# Reading a minibinder's interface with steroid delta-isomerase

The starting design is a helical minibinder of 90 residues that sits against steroid delta-isomerase from Pseudomonadota, mainly through its second and fourth helices. All structures and outcomes here are computed predictions, and none has been tested by experiment.

Target sequence: MPTTEHMQAVVQRYIAALNAADLEAIVALYAPDAQVEDPVGSEPQRGHEAIRAFYARSLAMKLEVALQGAVRAVAGEAAFAFTVTLQQGPRRLVIAPIDHFRFDAEGRITHMRAFFGPDNTRTEG

Starting design: MTEEEREELSELADEVLEAYQKKAGLSLGFIIMRFVLKTVVEDAKDEGEEILSAFLEIRDMLENGDDADDIWDVMSDFANKFLEELEEEQ

Folding the sequences together gives this model.
Amino acid sequence: MPTTEHMQAVVQRYIAALNAADLEAIVALYAPDAQVEDPVGSEPQRGHEAIRAFYARSLAMKLEVALQGAVRAVAGEAAFAFTVTLQQGPRRLVIAPIDHFRFDAEGRITHMRAFFGPDNTRTEG
Amino acid sequence: MTEEEREELSELADEVLEAYQKKAGLSLGFIIMRFVLKTVVEDAKDEGEEILSAFLEIRDMLENGDDADDIWDVMSDFANKFLEELEEEQ
């Protein structure tokens, strides 16, 4: 079981990789047979090839990603709130998900579920 | 463009984006792309015919059953092209 410190570090690397648009850094955090359910209720993306394609679409535009509050990490799982912001002229999109990671014994993400919907998405401007 | 033309483009954009979502599913990337493409419609000045042409191409691809990744590439190229054009007009 990965340590709390390891899981917290993976979350920090995830946030950093999103801000850097570093697609391979994101994919490397995932186990080869991992799945991404983003948002919860959607068809999961399974395996590195599908996960890479999924994140490539998310990173088509430059994002500002910020961790909100502490990462909760216990018993091989982590949950964290964060914001994704995109500025487009006078308009700004803000999405405020909570993500959940489950880790394998080697400290790689096996399952990711992203919690957000209309109540956590707003346009300002 | 006129407000009537902008309203018609907005309705077409909604139709196209909804059809893409049904084909490819909801995702963070799609929410971002929808925001960007809707902003293109709302902020356009003289680009109405080019915007119309781009959305019609995307709709045709959807109707033809083209692969979602290919449609995404067209949407992404369109978004980037218009963002560059709007910046040049500032």

On binder helix 2, Leu28, Ile31, Ile32, Phe35 and Val36 face a largely nonpolar target surface that includes Met61, Leu63, Leu86, Leu93, Ile95 and Phe116. Further along, binder Thr39 meets target Gln88, and binder Glu42 and Asp43 form salt bridges with target Arg91. On helix 4, binder Asp69 and Trp72 engage target Arg57, while binder Leu83 reaches target Gln88. Binder Leu26, in a loop, rests on target Pro39.

Each mutant is made from the best binder so far, called the working design, and compared with it.

## Helix 4 at target Arg57

What happens when binder Trp72 is changed to Phe?

Result: Trp72 to Phe is predicted to strengthen binding and enters the working design. Both rings lie against target Arg57, whose flat, charged end suits an aromatic partner. The smaller ring may fit more comfortably, but the unchanged contact does not explain the gain.

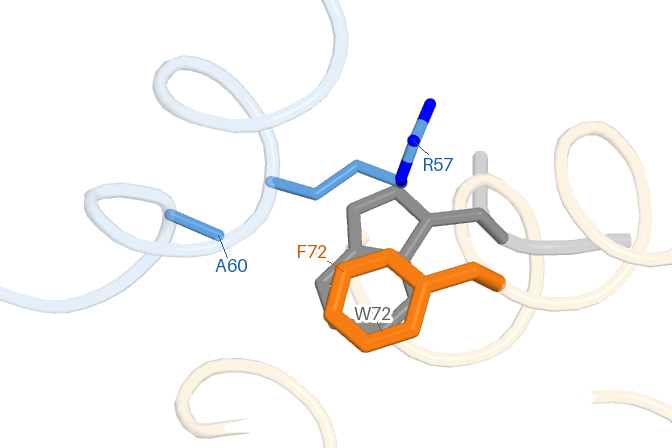
Trp72 to Phe, with the old side chain in gray, the new one in orange, and target Arg57 and Ala60 in blue. Throughout, dashed lines are the polar contacts of just the one model drawn; some don't hold up in repeat predictions, and the text doesn't count them.

## The target-facing side of helix 2

How does the mutant with Ile32 to Arg fare?

Result: Binding is predicted to weaken greatly, and Ile32 stays. The isoleucine nestles against target Met61 and Leu63, whereas the arginine mutant cannot be placed reliably on the target. A long, charged side chain probably pays heavily for leaving water to enter this nonpolar patch.

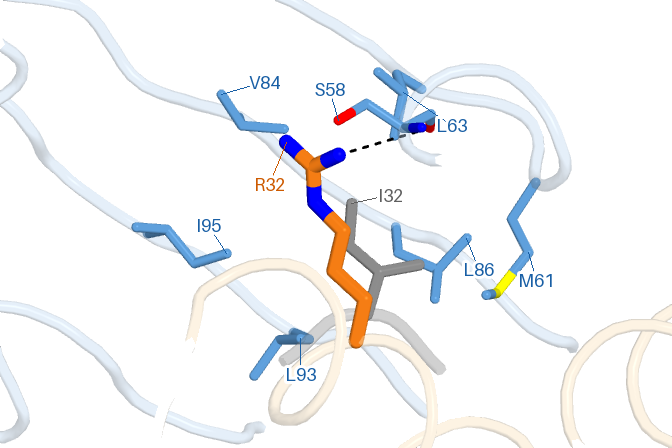
Ile32 to Arg among target Met61, Leu63, Leu86 and Leu93.

What follows from Phe35 to Val together with Val36 to Tyr?

Result: The pair is predicted to weaken binding sharply and is dropped. Binder Phe35 spreads across target Leu86, Gln88, Arg91, Arg92, Leu93 and Thr123, and binder Val36 touches target Met61. The mutant has no dependable modelled position. Losing the broad ring, crowding position 36, or both could be responsible.

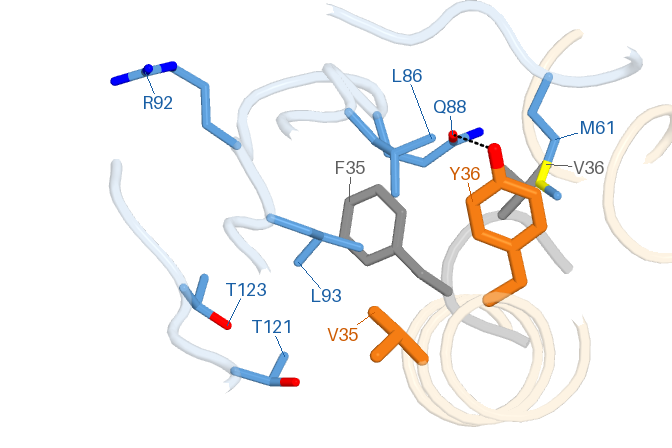
Phe35 to Val and Val36 to Tyr near target Met61, Leu86, Gln88 and Leu93.

What about Val36 to Ile with Asp43 to Pro?

Result: This mutant is predicted to weaken binding greatly, so neither substitution is kept. Binder Ile36 holds target Met61 and adds target Leu86 and Gln88, while binder Thr39 and Val40 gain contacts with target Arg91 and Gln88, respectively. However, both salt bridges to target Arg91, from binder positions 42 and 43, disappear. Proline lacks the backbone hydrogen that helices use for hydrogen bonding and may distort this stretch, though its effect is not isolated.

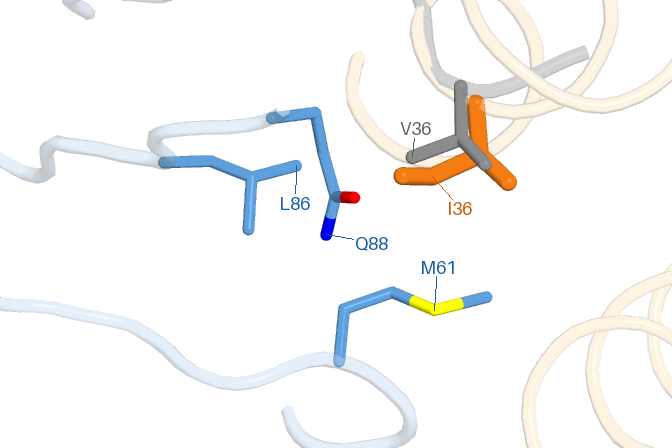
Val36 to Ile beside target Met61, Leu86 and Gln88.

## Around target Arg57, and the binder's loop

On helix 4, what does Phe72 to Glu do?

Result: It is predicted to weaken binding severely, and Phe72 remains. Although glutamate could in principle pair with target Arg57, it only grazes the residue that the ring leaned on. Binder Asp69 also loses its salt bridge to that arginine, and binder Leu83 leaves target Gln88. The ring seems to help seat helix 4 in a way that a negative charge cannot replace.

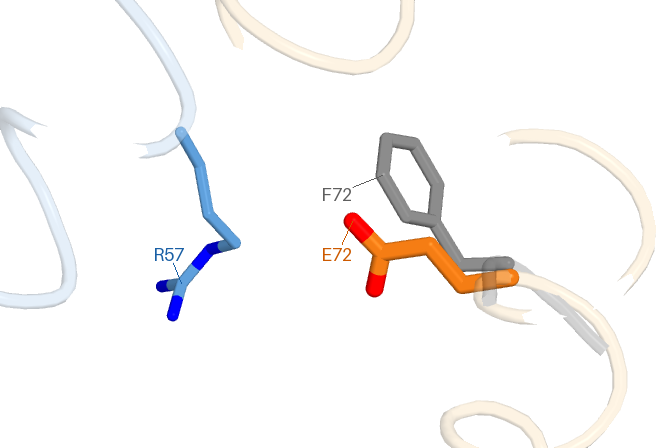
Phe72 to Glu at target Arg57, with the old binder laid onto the new pose.

Next door, what is the effect of Asp73 to Asn?

Result: Predicted binding stays about the same, and the working design retains Asp73. The aspartate only brushes target Arg57, and the neutral asparagine has no consistent target contact, so there appears to be little to lose.

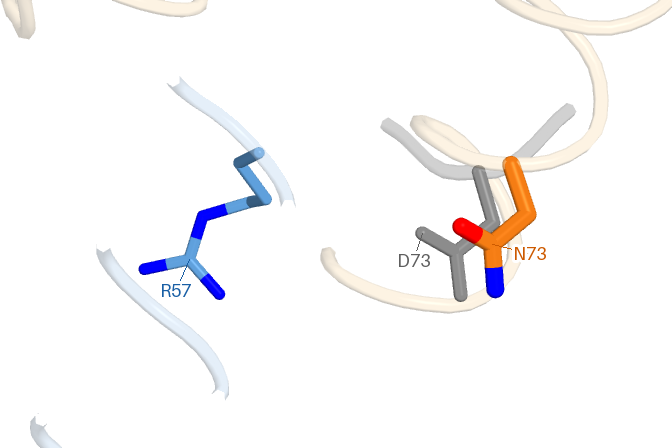
Asp73 to Asn near target Arg57.

How does the loop respond to Leu26 to Pro?

Result: The substitution is predicted to leave binding essentially unchanged and is not adopted. In the current working design, binder Leu26 merely skims target Pro39, and the proline makes similarly faint contact with target Pro39 and Phe116. Loops often accommodate proline more readily than helices do.

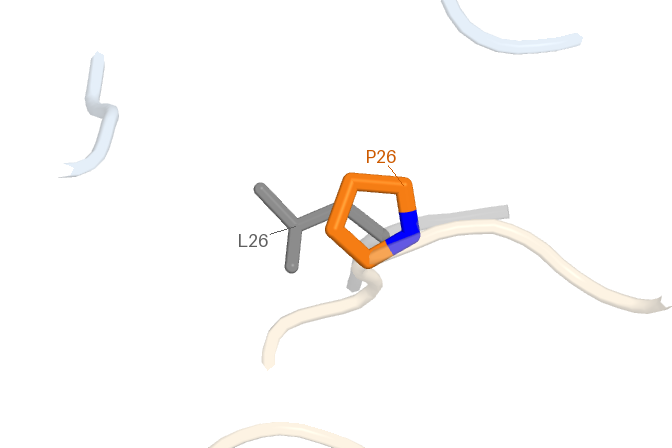
Leu26 to Pro, with no target residue close enough to be drawn.

What comes of combining Asp43 to Gln with Asp69 to Trp?

Result: Little change in binding is predicted, and both aspartates stay. Binder Gln43 gives up the salt bridge to target Arg91 and only lightly meets that region. Binder Trp69 lies against target Arg57 without the former charge pairing. Meanwhile, binder Asp73 picks up a salt bridge to target Arg57 and binder Thr39 settles against target Arg91, which may offset the losses.

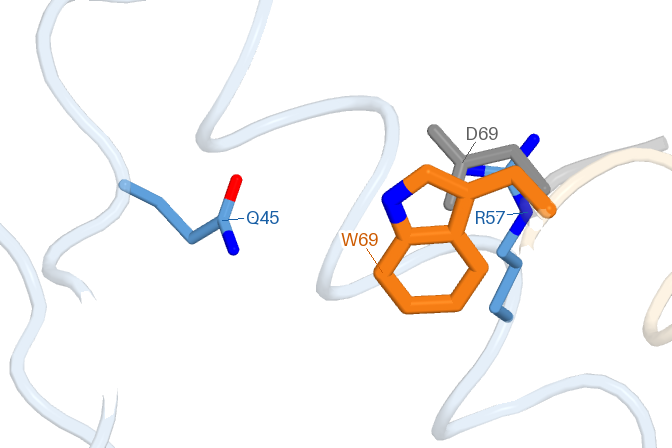
Asp69 to Trp with target Gln45 and Arg57.

## Around target Gln88 and Met61

How do Thr39 to Val and Asn80 to Lys perform together?

Result: They are predicted to strengthen binding, and both join the working design. On helix 2, binder Val39 presses against target Gln88 and Arg91, which threonine only grazed. Valine replaces a hydroxyl with a methyl, plausibly suiting the carbon portions of those side chains. On helix 4, binder Lys80 rests on target Ala60, where asparagine had faint contact with target Ala60 and Met61. Either substitution, or both, may supply the gain.

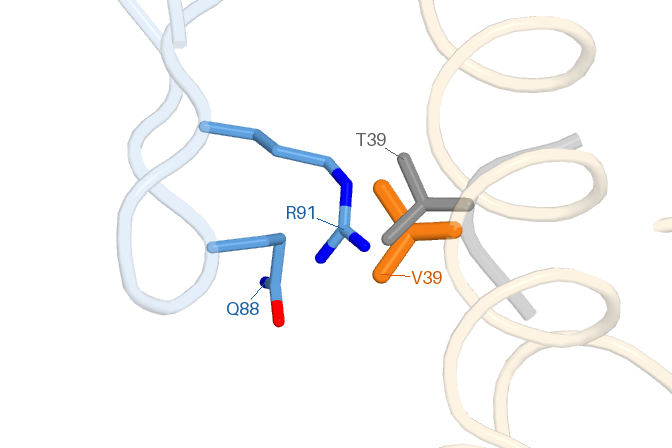
Thr39 to Val beside target Gln88 and Arg91.

What happens with Ile32 to Trp plus Val36 to Trp?

Result: Binding is predicted to weaken greatly, and the pair is discarded. The original side chains share target Met61, with binder Ile32 also reaching target Leu63. With two tryptophans, no trustworthy arrangement of the complex emerges. The rings are probably too bulky for the space, although their separate effects are unknown.

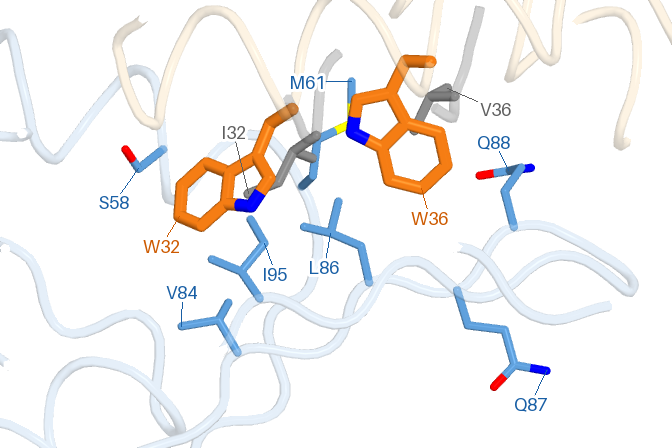
Ile32 to Trp and Val36 to Trp among target Met61, Val84, Leu86, Gln88 and Ile95.

What does Val39 to Glu bring?

Result: This substitution is predicted to weaken binding, so Val39 stays. Binder Glu39 still contacts target Gln88 and Arg91 and forms a salt bridge with the arginine, while binder Lys80 adds contact with target Met61. But binder Glu42 loses its own bridge to target Arg91. The new acid seems to compete for an occupied partner while crowding negative charges together.

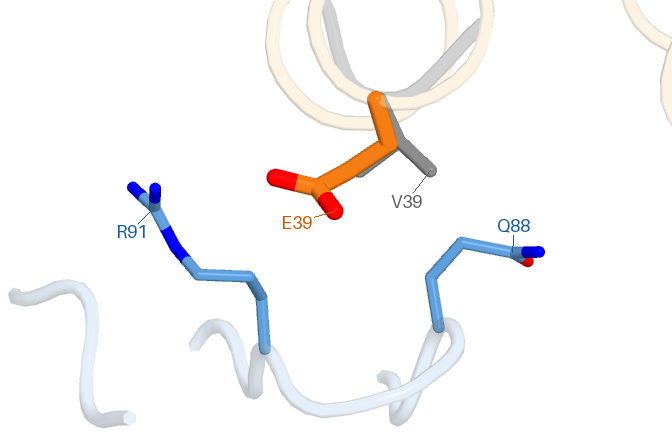
Val39 to Glu with target Gln88 and Arg91.

How does Leu26 to Trp fare alongside Ala79 to Ile?

Result: The combination is predicted to weaken binding substantially and is set aside. Binder Leu26 now rests on target Gly117 and Pro118, and tryptophan does likewise. On helix 4, binder Ile79 presses on target Met61, which alanine scarcely reached. Binder Ile32 gains target Leu86, but binder Val36 loses target Met61 and binder Leu83 loses target Gln88. Added bulk at either site may shift how the helices sit.

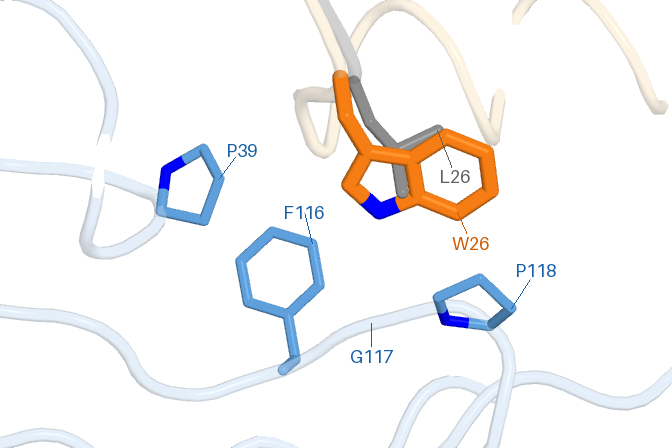
Leu26 to Trp near target Pro39, Phe116, Gly117 and Pro118.

What is the outcome of Lys80 to Met?

Result: Methionine is predicted to weaken binding, and Lys80 is retained. The side chain's contact moves from target Ala60 to target Met61. Lysine may suit this spot because it offers a carbon chain for packing and a tip that favors water, but the contacts alone do not settle the reason.

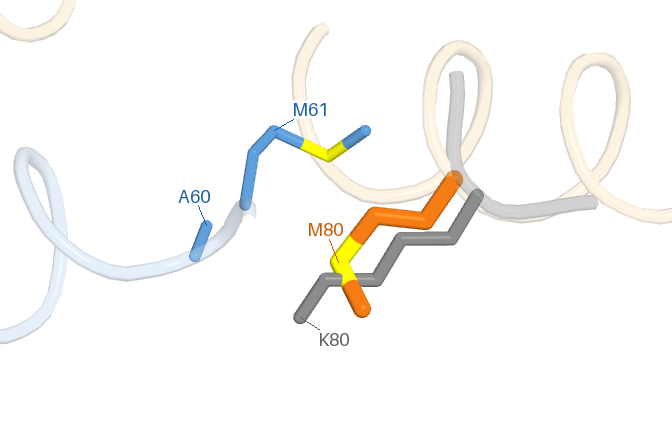
Lys80 to Met beside target Ala60 and Met61.

Back on helix 2, what does Ile32 to Val do?

Result: The substitution is predicted to strengthen binding and is carried forward. Binder Val32 keeps target Met61 and Leu63 and adds target Leu93, while binder Lys80 gains target Met61. Removing a single carbon may let the helices settle closer. A tight nonpolar site would also fit the results for the mutants with arginine or tryptophan here.

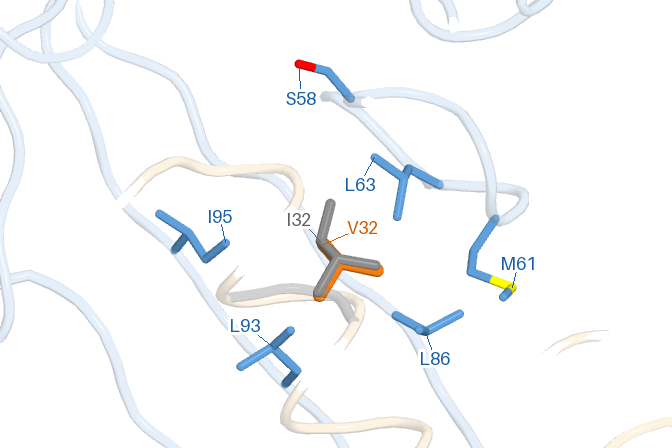
Ile32 to Val among target Met61, Leu63, Leu86 and Leu93.

## The target helix bearing Arg57 and Ser58

What follows from Gly29 to Phe, early in binder helix 2?

Result: It is predicted to weaken binding greatly, and Gly29 stays. Glycine hardly reaches target Arg57 and Ser58, whereas the ring contacts both, plus target Phe54 and Met61. In exchange, binder Leu26 loses target Gly117 and Pro118, and binder Leu28 loses target Val84. The ring probably acts as a wedge, making local contacts while lifting its neighbors away.

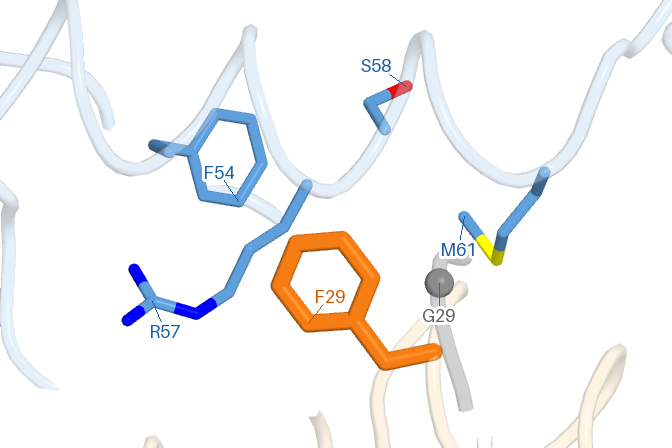
Gly29 to Phe with target Phe54, Arg57, Ser58 and Met61.

How does Asp69 to Leu, on helix 4, compare?

Result: Binding is predicted to hold roughly level, and Asp69 is kept. Leucine still lies against target Arg57 but cannot form a salt bridge, and binder Asp73 supplies one instead. The same handover occurs in the mutant containing Trp69, suggesting that either aspartate can serve.

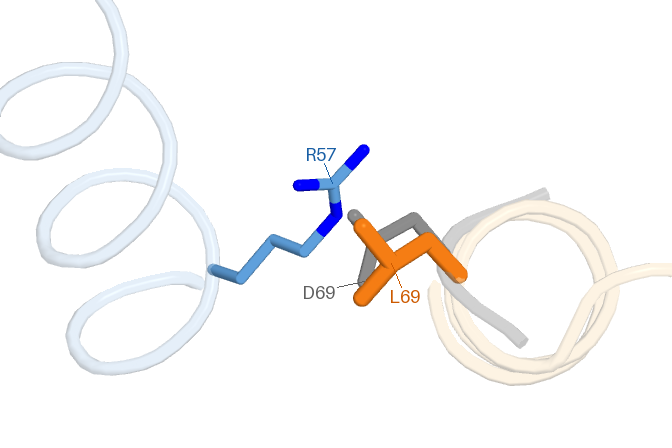
Asp69 to Leu at target Arg57.

## The whole interface

The best design carries Ile32 to Val, Thr39 to Val, Trp72 to Phe and Asn80 to Lys. Together they are predicted to strengthen binding greatly over the start, and the interface is modelled with confidence.

Final design: MTEEEREELSELADEVLEAYQKKAGLSLGFIVMRFVLKVVVEDAKDEGEEILSAFLEIRDMLENGDDADDIFDVMSDFAKKFLEELEEEQ

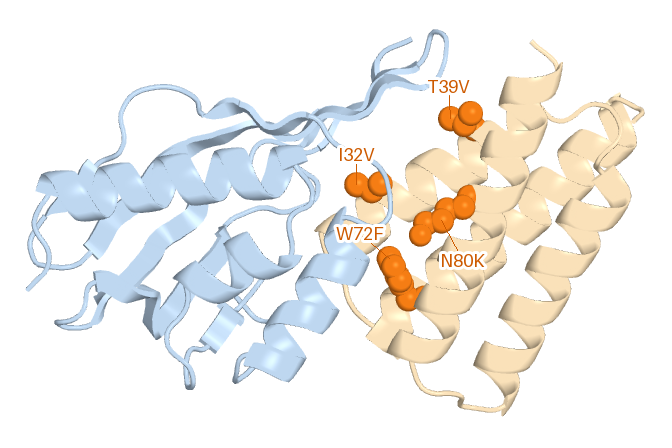
The final complex, with the target in pale blue, the binder in pale orange, and side chains that differ from the start as orange spheres.

The predictions favor a closely fitting nonpolar face on binder helix 2. Its Leu28, Ile31, Val32, Met33 and Val36 cover the target patch around Met61, Leu63, Leu93 and Ile95, while binder Phe35 spreads over the strands bearing target Leu86 and Leu93. Compact side chains suit binder positions 32, 36 and 39, and glycine at binder position 29 appears to leave needed room.

On binder helix 4, the predictions prefer Phe72 against target Arg57 and Lys80 against target Ala60 and Met61. Binder Glu42 and Asp43 pair with target Arg91, and binder Asp69 with target Arg57, though these two aspartates appear replaceable.

The predictions argue against arginine at binder position 32, glutamate at 39 or 72, and a ring at 29. Paired substitutions also suggest caution with proline in helix 2, shrinking binder Phe35, or adding bulk near target Met61. A new contact can come at the price of existing ones, so the favored side chains are those that let both helices stay seated.